# Exploring substitutions in a minibinder against an archaeal protein

The target is a muconolactone isomerase domain-containing protein from Archaea: MATYFGLWKANTSLPPPPTPAEQIKQQEGFDALLRGQLKSGRLREVHAFLEGGAGYFITGDVTEEQAFEELALWSPFVNFELHRTIPFPKASEIVLRALSKRAGKA

The starting design is a 72-residue minibinder: MSLVFAAVALANAPGDPESKKKRIEFIEELGASDGSVKDLAREFLEFLDENPELFSPEEREKLRKMAEEAAR

In silico complex, binder last:
């Protein structure tokens, strides 16, 4: 299991609903689904950039399958760039271990 | 097919404020579910069957096909 960082972008190739009323209902559906995901902890944070049409999210601890399902769930409304992460202290431990091995060669 | 398409279609369905509330509450519950896409699709199908008054027959059939494809 791991935390994923994602950049999301609205799919501009998908035409918006034809009326403001339908656009509001679409947004309400997105919001309800996201509220559920935030309540369960599948998503920890979801943010929109002020320029609009894009933002980022941070998942909870999820399986690789759950991370891929997030992509499938939101297609084609949103395109994602998804990155599996590790906490920086763990990343640093790995780097220091590798560097220590190289120093021991000397 | 995406369940978000189905959820958007559910949110856009015509109906009175009480019917809209039921649809939105279900969508939120769907987002909170820990199930796989197949499990979520089954929950969606069950909602359609248990709440026939929220949909026209044409609309229900369209939504059913979306969910059934996701449940494969």
């Amino acid at each position: 299991m791991a935390t994923y960082f994602g950049l999301w972008k609205a799919n501009t190739s998908l035409p918006p609903p034809p009326t403001p009323a339908e656009q509001i209902k679409q947004q309400e559906g997105f919001d309800a689904l996201l509220r559920g995901q935030l309540k369960s902890g599948r998503l920890r944070e979801v943010h929109a950039f002020l320029e609009g049409g894009a933002g980022y999210f941070i998942t909870g601890d999820v399986t690789e399958e759950q991370a891929f399902e997030e992509l499938a769930l939101w297609s084609p409304f949103v395109n994602f760039e998804l990155h599996r992460t590790i906490p920086f202290p763990k990343a640093s431990e790995i780097v220091l271990r590798a560097l220590s091995k190289r120093a021991g060669k000397a | 097919m995406s369940l978000v398409f189905a959820a958007v279609a559910l949110a856009n369905a015509p109906g009175d404020p009480e019917s809209k509330k039921k649809r939105i509450e279900f969508i939120e519950e769907l987002g909170a579910s820990d199930g796989s896409v197949k499990d979520l699709a089954r929950e969606f199908l069950e909602f359609l069957d248990e709440n026939p008054e929220l949909f026209s027959p044409e609309e229900r059939e369209k939504l059913r096909k979306m969910a059934e494809e996701a449940a494969r």

The site is mostly helical. The target offers hydrophobic side chains, including Phe30, Leu33, Leu73, Pro76 and Phe77, along with the charged Glu28, Arg35 and Lys39. The starting binder meets them with its N-terminal loop and first two helices.

All structures and binding changes described here are computational predictions, not experimental observations. Each step modifies the current lead, the best design so far, and its substitutions carry forward only if they improve on that lead.

## Step 1: Position 28

Does binding drop when the binder's glutamate 28 changes to aspartate?

Yes, it is predicted to drop sharply. In helix 2, binder Glu28 rests against target Ala32 and Arg35 and forms salt bridges with Arg35 and Lys39. Aspartate keeps the charge but is one carbon shorter. Reach may matter, though the variant has no reliable modelled complex to show what is lost.

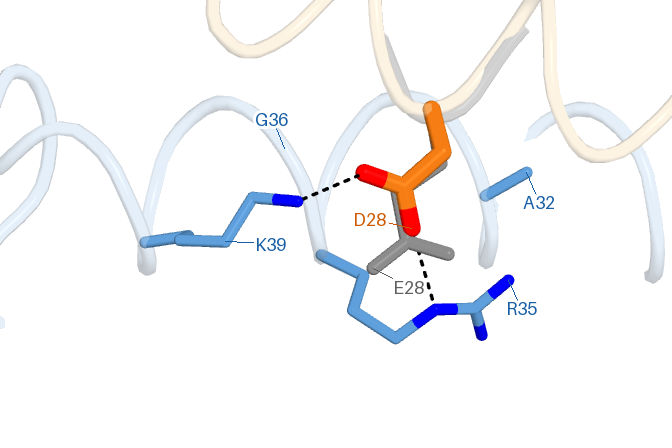
Glutamate 28 to aspartate, with the old side chain in gray, the new one in orange, and target Ala32, Arg35, Gly36 and Lys39 in blue. Only one of the repeated predictions is pictured each time, with dashes for its possible hydrogen bonds; a bond that most other predictions lack is treated as absent in the text.

## Step 2: Positions 4 and 27

Is changing valine 4 to glycine and isoleucine 27 to valine harmful or helpful?

Helpful, by prediction, and this becomes the current lead. In helix 1, binder Val4 touches target Phe30, Leu33, Leu73, Trp74 and Phe77. Glycine trades that packing for a hydrogen bond between its backbone and that of target Leu73, which binder Ser2 now also leans against. Binder Val27 keeps isoleucine's contacts with target Ala32 and Leu33. Glycine may let the backbones draw closer, but neither substitution can be credited alone.

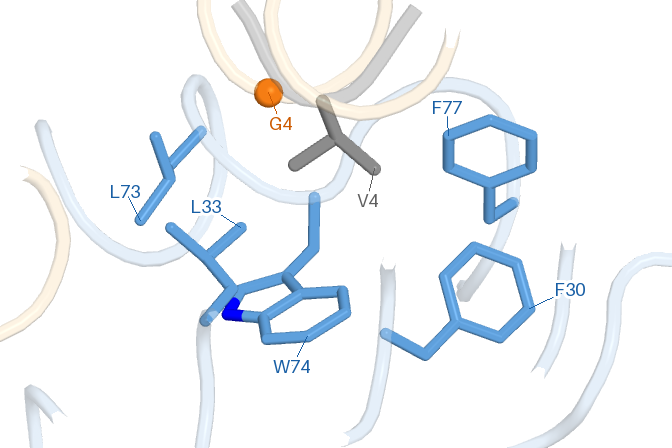
Valine 4 to glycine, beside target Phe30, Leu33, Leu73, Trp74 and Phe77.

## Step 3: Positions 2 and 34

How would serine 2 to aspartate, with aspartate 34 to glutamate, change the interaction?

The pair is expected to weaken it. Binder Ser2 hydrogen-bonds to the backbone of target Leu73 and Ser75, whereas aspartate only grazes target Pro76. Binder position 34 makes little contact either way. Elsewhere, some contacts appear, but binder Gly31 loses its backbone bond to target Gln37. Losing serine's hydroxyl donor is a plausible cause, though it is not isolated here.

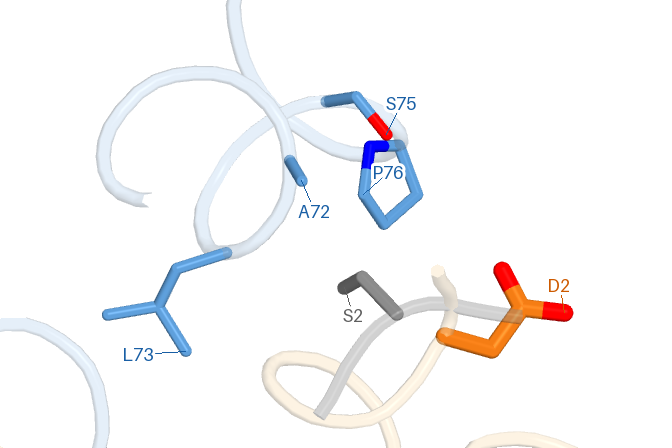
Serine 2 to aspartate, near target Ala72, Leu73, Ser75 and Pro76.

## Step 4: Position 4

Is glycine 4 to methionine a reason to worry about binding?

Yes, binding is predicted to worsen. Methionine reaches target Phe30, Leu33, Trp74 and Phe77, but the backbone bond to Leu73 disappears, and binder Ser2 stops nestling against target Leu73 and Ser75. Close backbone approach seems worth more here than added hydrophobic contact.

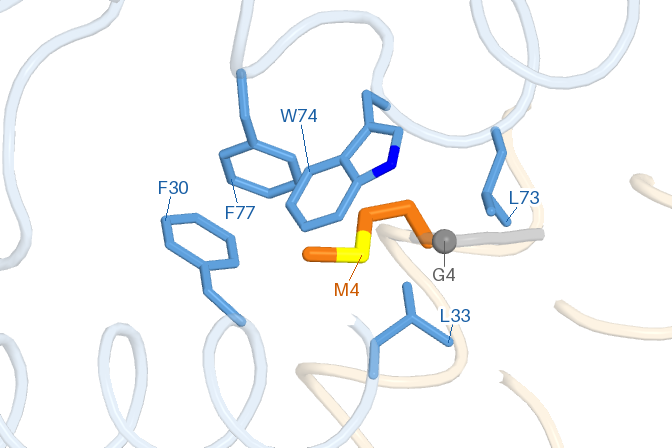
Glycine 4 to methionine, among target Phe30, Leu33, Leu73, Trp74 and Phe77.

## Step 5: Position 32

In which direction does alanine 32 to isoleucine shift affinity?

Downward; computed affinity falls steeply. Binder Ala32, in helix 2, lies against target Gly36, where the absence of a side chain allows helices to sit close together. Branched isoleucine may be too bulky for that gap, but the variant cannot be placed reliably enough to confirm this.

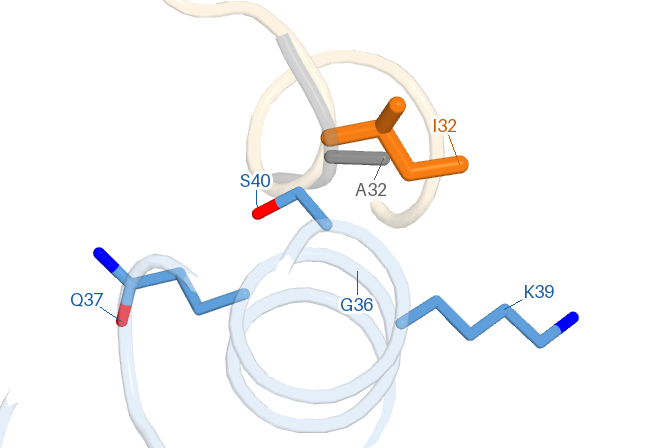
Alanine 32 to isoleucine, facing target Gly36, Gln37, Lys39 and Ser40.

## Step 6: Position 12

Would asparagine 12 to methionine be a setback for this binder?

No, it is a large predicted advance and gives a new lead. Binder Asn12, in helix 1, touches only target Lys25. Methionine keeps that contact and adds target Pro17, Glu22 and Gln26. Its long, flexible, nonpolar chain probably suits the proline ring and the carbon stems of those polar residues.

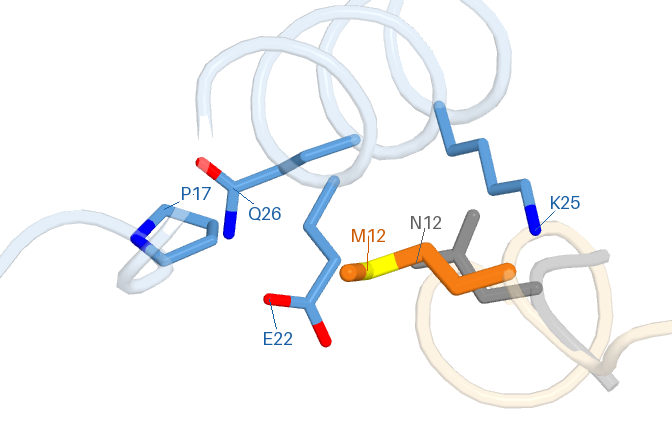
Asparagine 12 to methionine, with target Pro17, Glu22, Lys25 and Gln26.

## Step 7: Positions 8 and 28

Consider valine 8 to methionine with glutamate 28 to serine: does binding drop?

Yes, modelled binding drops. At binder position 8, methionine keeps target Phe30 and Phe77 but exchanges Gln26 for Gly29 and Leu33. Binder Ser28 still touches target Ala32, yet loses the packing and salt bridge with Arg35. Binder Ser2 also loses its hydrogen bond to target Leu73. Either substitution could be responsible.

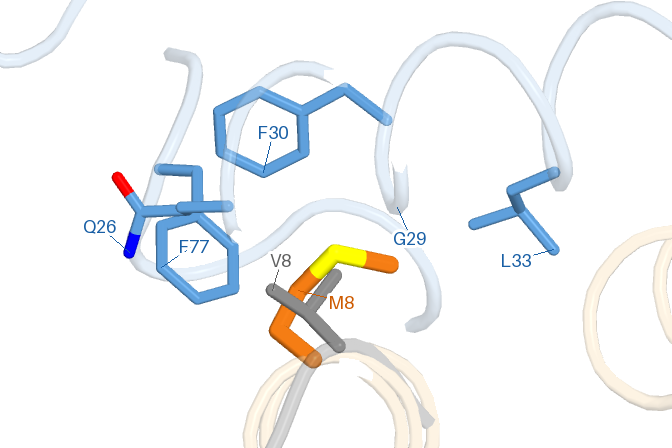
Valine 8 to methionine, near target Gln26, Gly29, Phe30, Leu33 and Phe77.

## Step 8: Position 7

Is alanine 7 to tyrosine harmful or helpful?

Very harmful, according to the prediction. Binder Ala7, in helix 1, has no consistent contact with the target. Tyrosine reaches target Leu33 and Leu73, while binder Ser2 loses its hydrogen bond to that same Leu73. The large ring may act as a wedge that disturbs the neighboring fit.

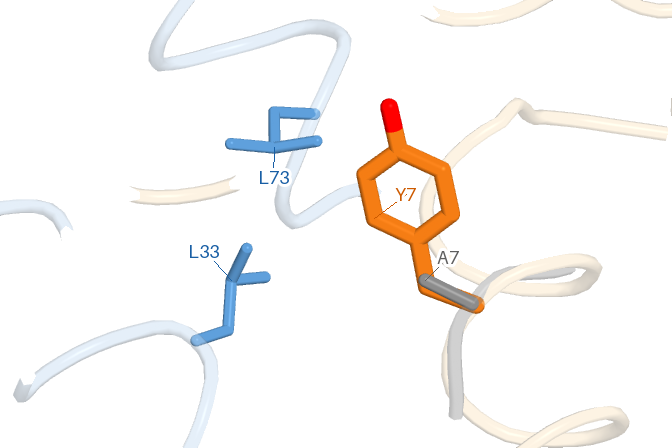
Alanine 7 to tyrosine, beside target Leu33 and Leu73.

## Step 9: Position 8

How would valine 8 to leucine change the interaction?

It is expected to weaken it greatly. Binder Val8, in helix 1, fits against target Gln26, Phe30 and Phe77. Leucine keeps both aromatic partners but shifts from target Gln26 to Gly29, as methionine does in step 7. This suggests a space shaped for compact valine, where longer hydrophobic chains sit less well.

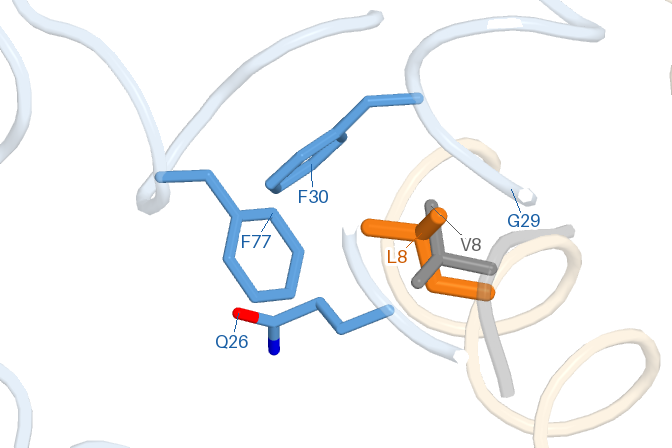
Valine 8 to leucine, with target Gln26, Gly29, Phe30 and Phe77.

## Step 10: Position 28

Should glutamate 28 to aspartate cause concern in the current lead?

Yes, predicted binding worsens, though less severely than in step 1. Binder Asp28 forms salt bridges with target Arg35 and Lys39, where this lead's glutamate pairs only with Arg35. However, it loses the packing against target Ala32 and Arg35. Glutamate's longer carbon stem apparently supplies something that charge alone does not.

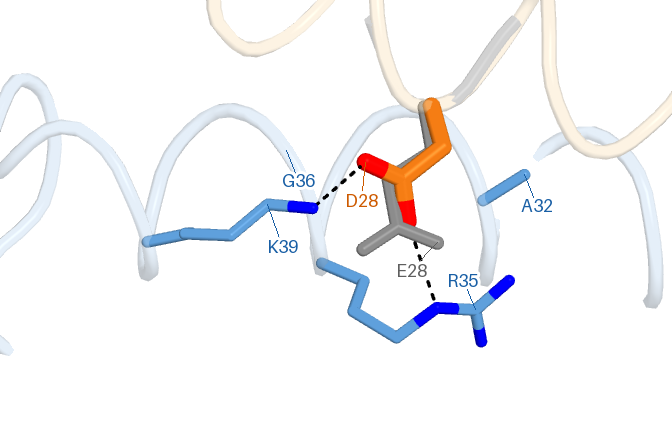
Glutamate 28 to aspartate, facing target Ala32, Arg35, Gly36 and Lys39.

## Step 11: Position 31

Which way does glycine 31 to phenylalanine move affinity?

Upward; predicted affinity rises, and this variant takes the lead. Binder Gly31, in helix 2, makes a backbone hydrogen bond with target Gln37. Phenylalanine gives that up to lie against target Leu33, Gly36 and Leu73, probably burying more hydrophobic surface.

Nearby contacts adjust and may contribute. Binder Ala32 moves from target Gly36 to Lys39, binder Glu29 gains a salt bridge with that lysine, and the backbone of binder Gly35 hydrogen-bonds to target Arg42.

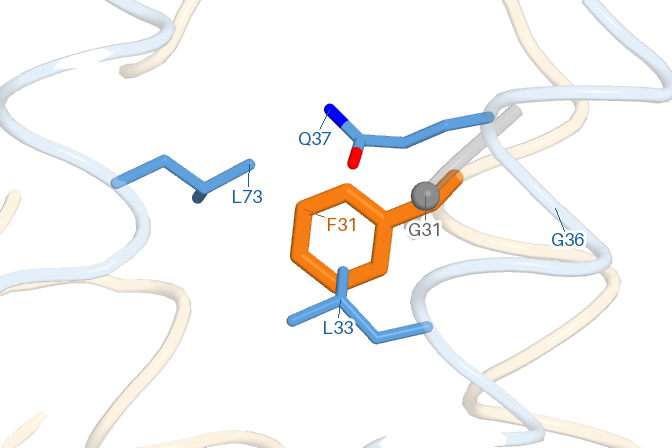
Glycine 31 to phenylalanine, among target Leu33, Gly36, Gln37 and Leu73.

## Step 12: Positions 4 and 31

Would glycine 4 to methionine, with phenylalanine 31 to glycine, set the binder back?

Yes, modelled binding worsens considerably. Binder Met4 again replaces the backbone bond to target Leu73 with hydrophobic packing. Binder Gly31 recovers its bond to target Gln37, but the ring's contacts vanish, as do those of binder Glu29 and Ala32 with target Lys39. Steps 4 and 11 suggest that both substitutions carry a cost.

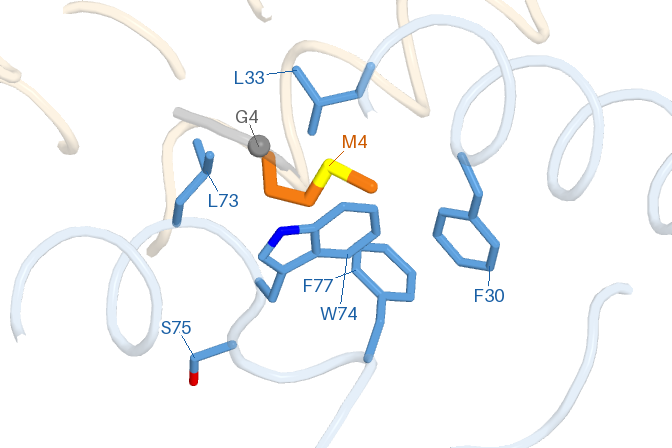
Glycine 4 to methionine, with target Phe30, Leu33, Leu73, Trp74, Ser75 and Phe77.

## Step 13: Position 2

Take serine 2 to tyrosine: does binding fall?

Yes, it is computed to fall. Tyrosine loses serine's hydrogen bonds to the backbone of target Leu73 and Ser75 and finds no lasting partner. Binder Gly4 also loses its bond to target Leu73. Together with step 3, this suggests that the loop needs a hydrogen-bond donor on a short side chain.

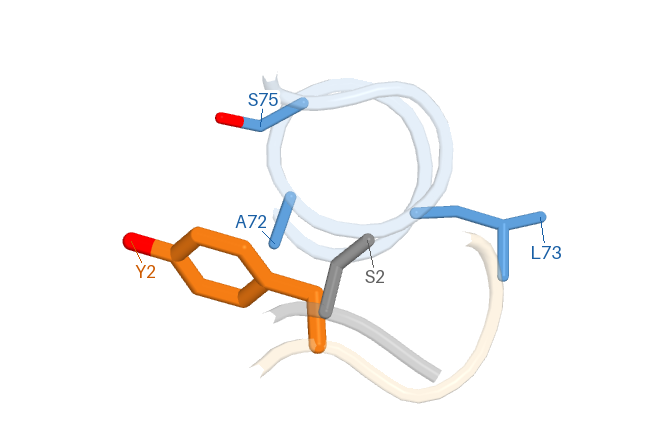
Serine 2 to tyrosine, near target Ala72, Leu73 and Ser75.

## Step 14: Position 7

Does alanine 7 to tyrosine harm or help the current lead?

It is predicted to harm it badly. Binder Ala7 still has no regular target partner, and this time the tyrosine variant yields no dependable bound arrangement. Crowding would fit with step 8, but there are no contacts to establish the cause.

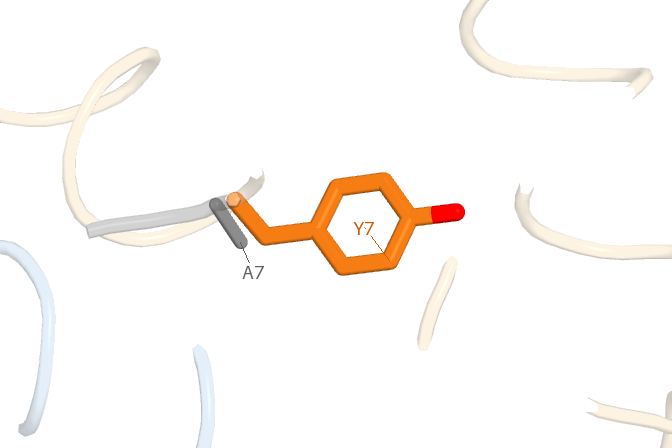
Alanine 7 to tyrosine, with no target residue close enough to be drawn.

## Step 15: Position 4

How would glycine 4 to methionine alone change the interaction, with binder Phe31 in place?

It would greatly weaken predicted binding. Methionine contacts target Phe30, Leu33, Leu73, Trp74 and Phe77 at the expense of glycine's backbone bond. Binder Val8, Glu29 and Gly35 lose their respective contacts with target Phe77, Lys39 and Arg42. Such scattered losses suggest that bulk here shifts how the whole binder sits.

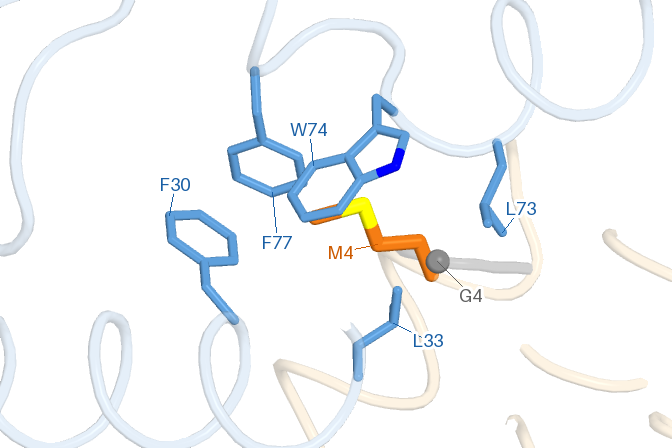
Glycine 4 to methionine, beside target Phe30, Leu33, Leu73, Trp74 and Phe77.

## Step 16: Positions 4 and 34

Is there reason to worry about glycine 4 to methionine combined with aspartate 34 to asparagine?

Yes, binding is expected to be much worse. Binder Met4 makes the same trade as before. In the loop after helix 2, binder Asp34 forms a salt bridge with target Arg42 in this lead, whereas neutral asparagine merely brushes target Ser40 and Arg42. The lost charge may matter, but methionine alone already brings a large predicted loss.

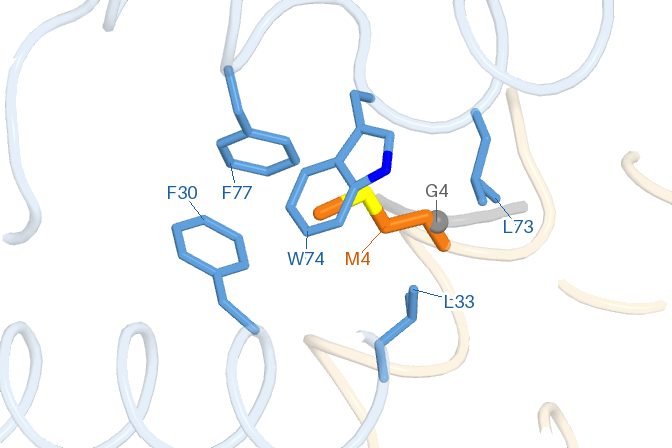
Glycine 4 to methionine, near target Phe30, Leu33, Leu73, Trp74 and Phe77.

## Step 17: Positions 4 and 27

In which direction do glycine 4 to methionine and valine 27 to leucine shift affinity?

Downward, by a wide predicted margin. Binder Met4 again forfeits the backbone bond, and binder Ser2 loses its hydrogen bonds to target Leu73 and Ser75. In helix 2, binder Val27 sits against target Ala32 and Leu33, while leucine only skims that alanine. Leucine may fit less well, but its effect cannot be separated from methionine's.

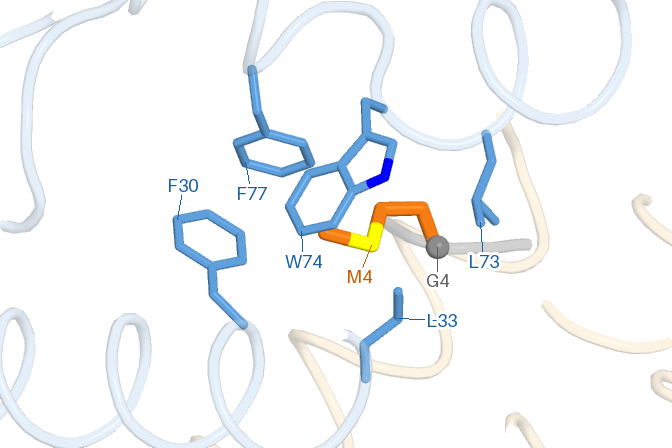
Glycine 4 to methionine, facing target Phe30, Leu33, Leu73, Trp74 and Phe77.

## Which design comes out best?

The lead from step 11 is best overall, with far better predicted binding than the start and a confidently modelled interface. It carries valine 4 to glycine, asparagine 12 to methionine, isoleucine 27 to valine and glycine 31 to phenylalanine.

Its sequence is: MSLGFAAVALAMAPGDPESKKKRIEFVEELFASDGSVKDLAREFLEFLDENPELFSPEEREKLRKMAEEAAR

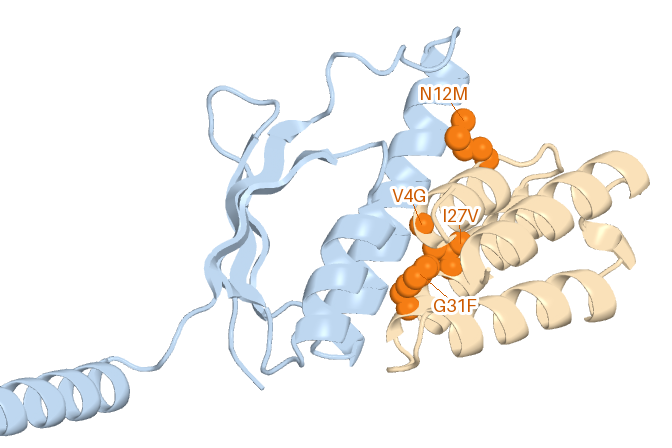
The final complex, with the target in pale blue, the binder in pale orange, and side chains that differ from the start as orange spheres.

## What does this target want from a binder?

The predictions favor small residues beside the backbone of target Leu73 and Ser75, where binder Ser2 and Gly4 make hydrogen bonds. Along the binder's first helix, they favor a small Ala7, a compact Val8 against target Phe30 and Phe77, and a long, nonpolar Met12 reaching toward target Pro17.

On the binder's second helix, they favor an aromatic Phe31 against target Leu33 and Leu73, a small residue at binder position 32, and binder Glu28 for both packing and charge pairing with target Arg35. Binder Phe5, Ile24, Val27 and Val37 add packing, and binder Lys20, Glu29 and Asp34 add salt bridges, though none is tested alone.

The predictions argue against bulk at binder positions 2, 4, 7 and 32, longer chains at 8, and shorter ones at 28. Added hydrophobic contact appears to pay only where there is room for it without disturbing the close fit of the binder's N-terminus.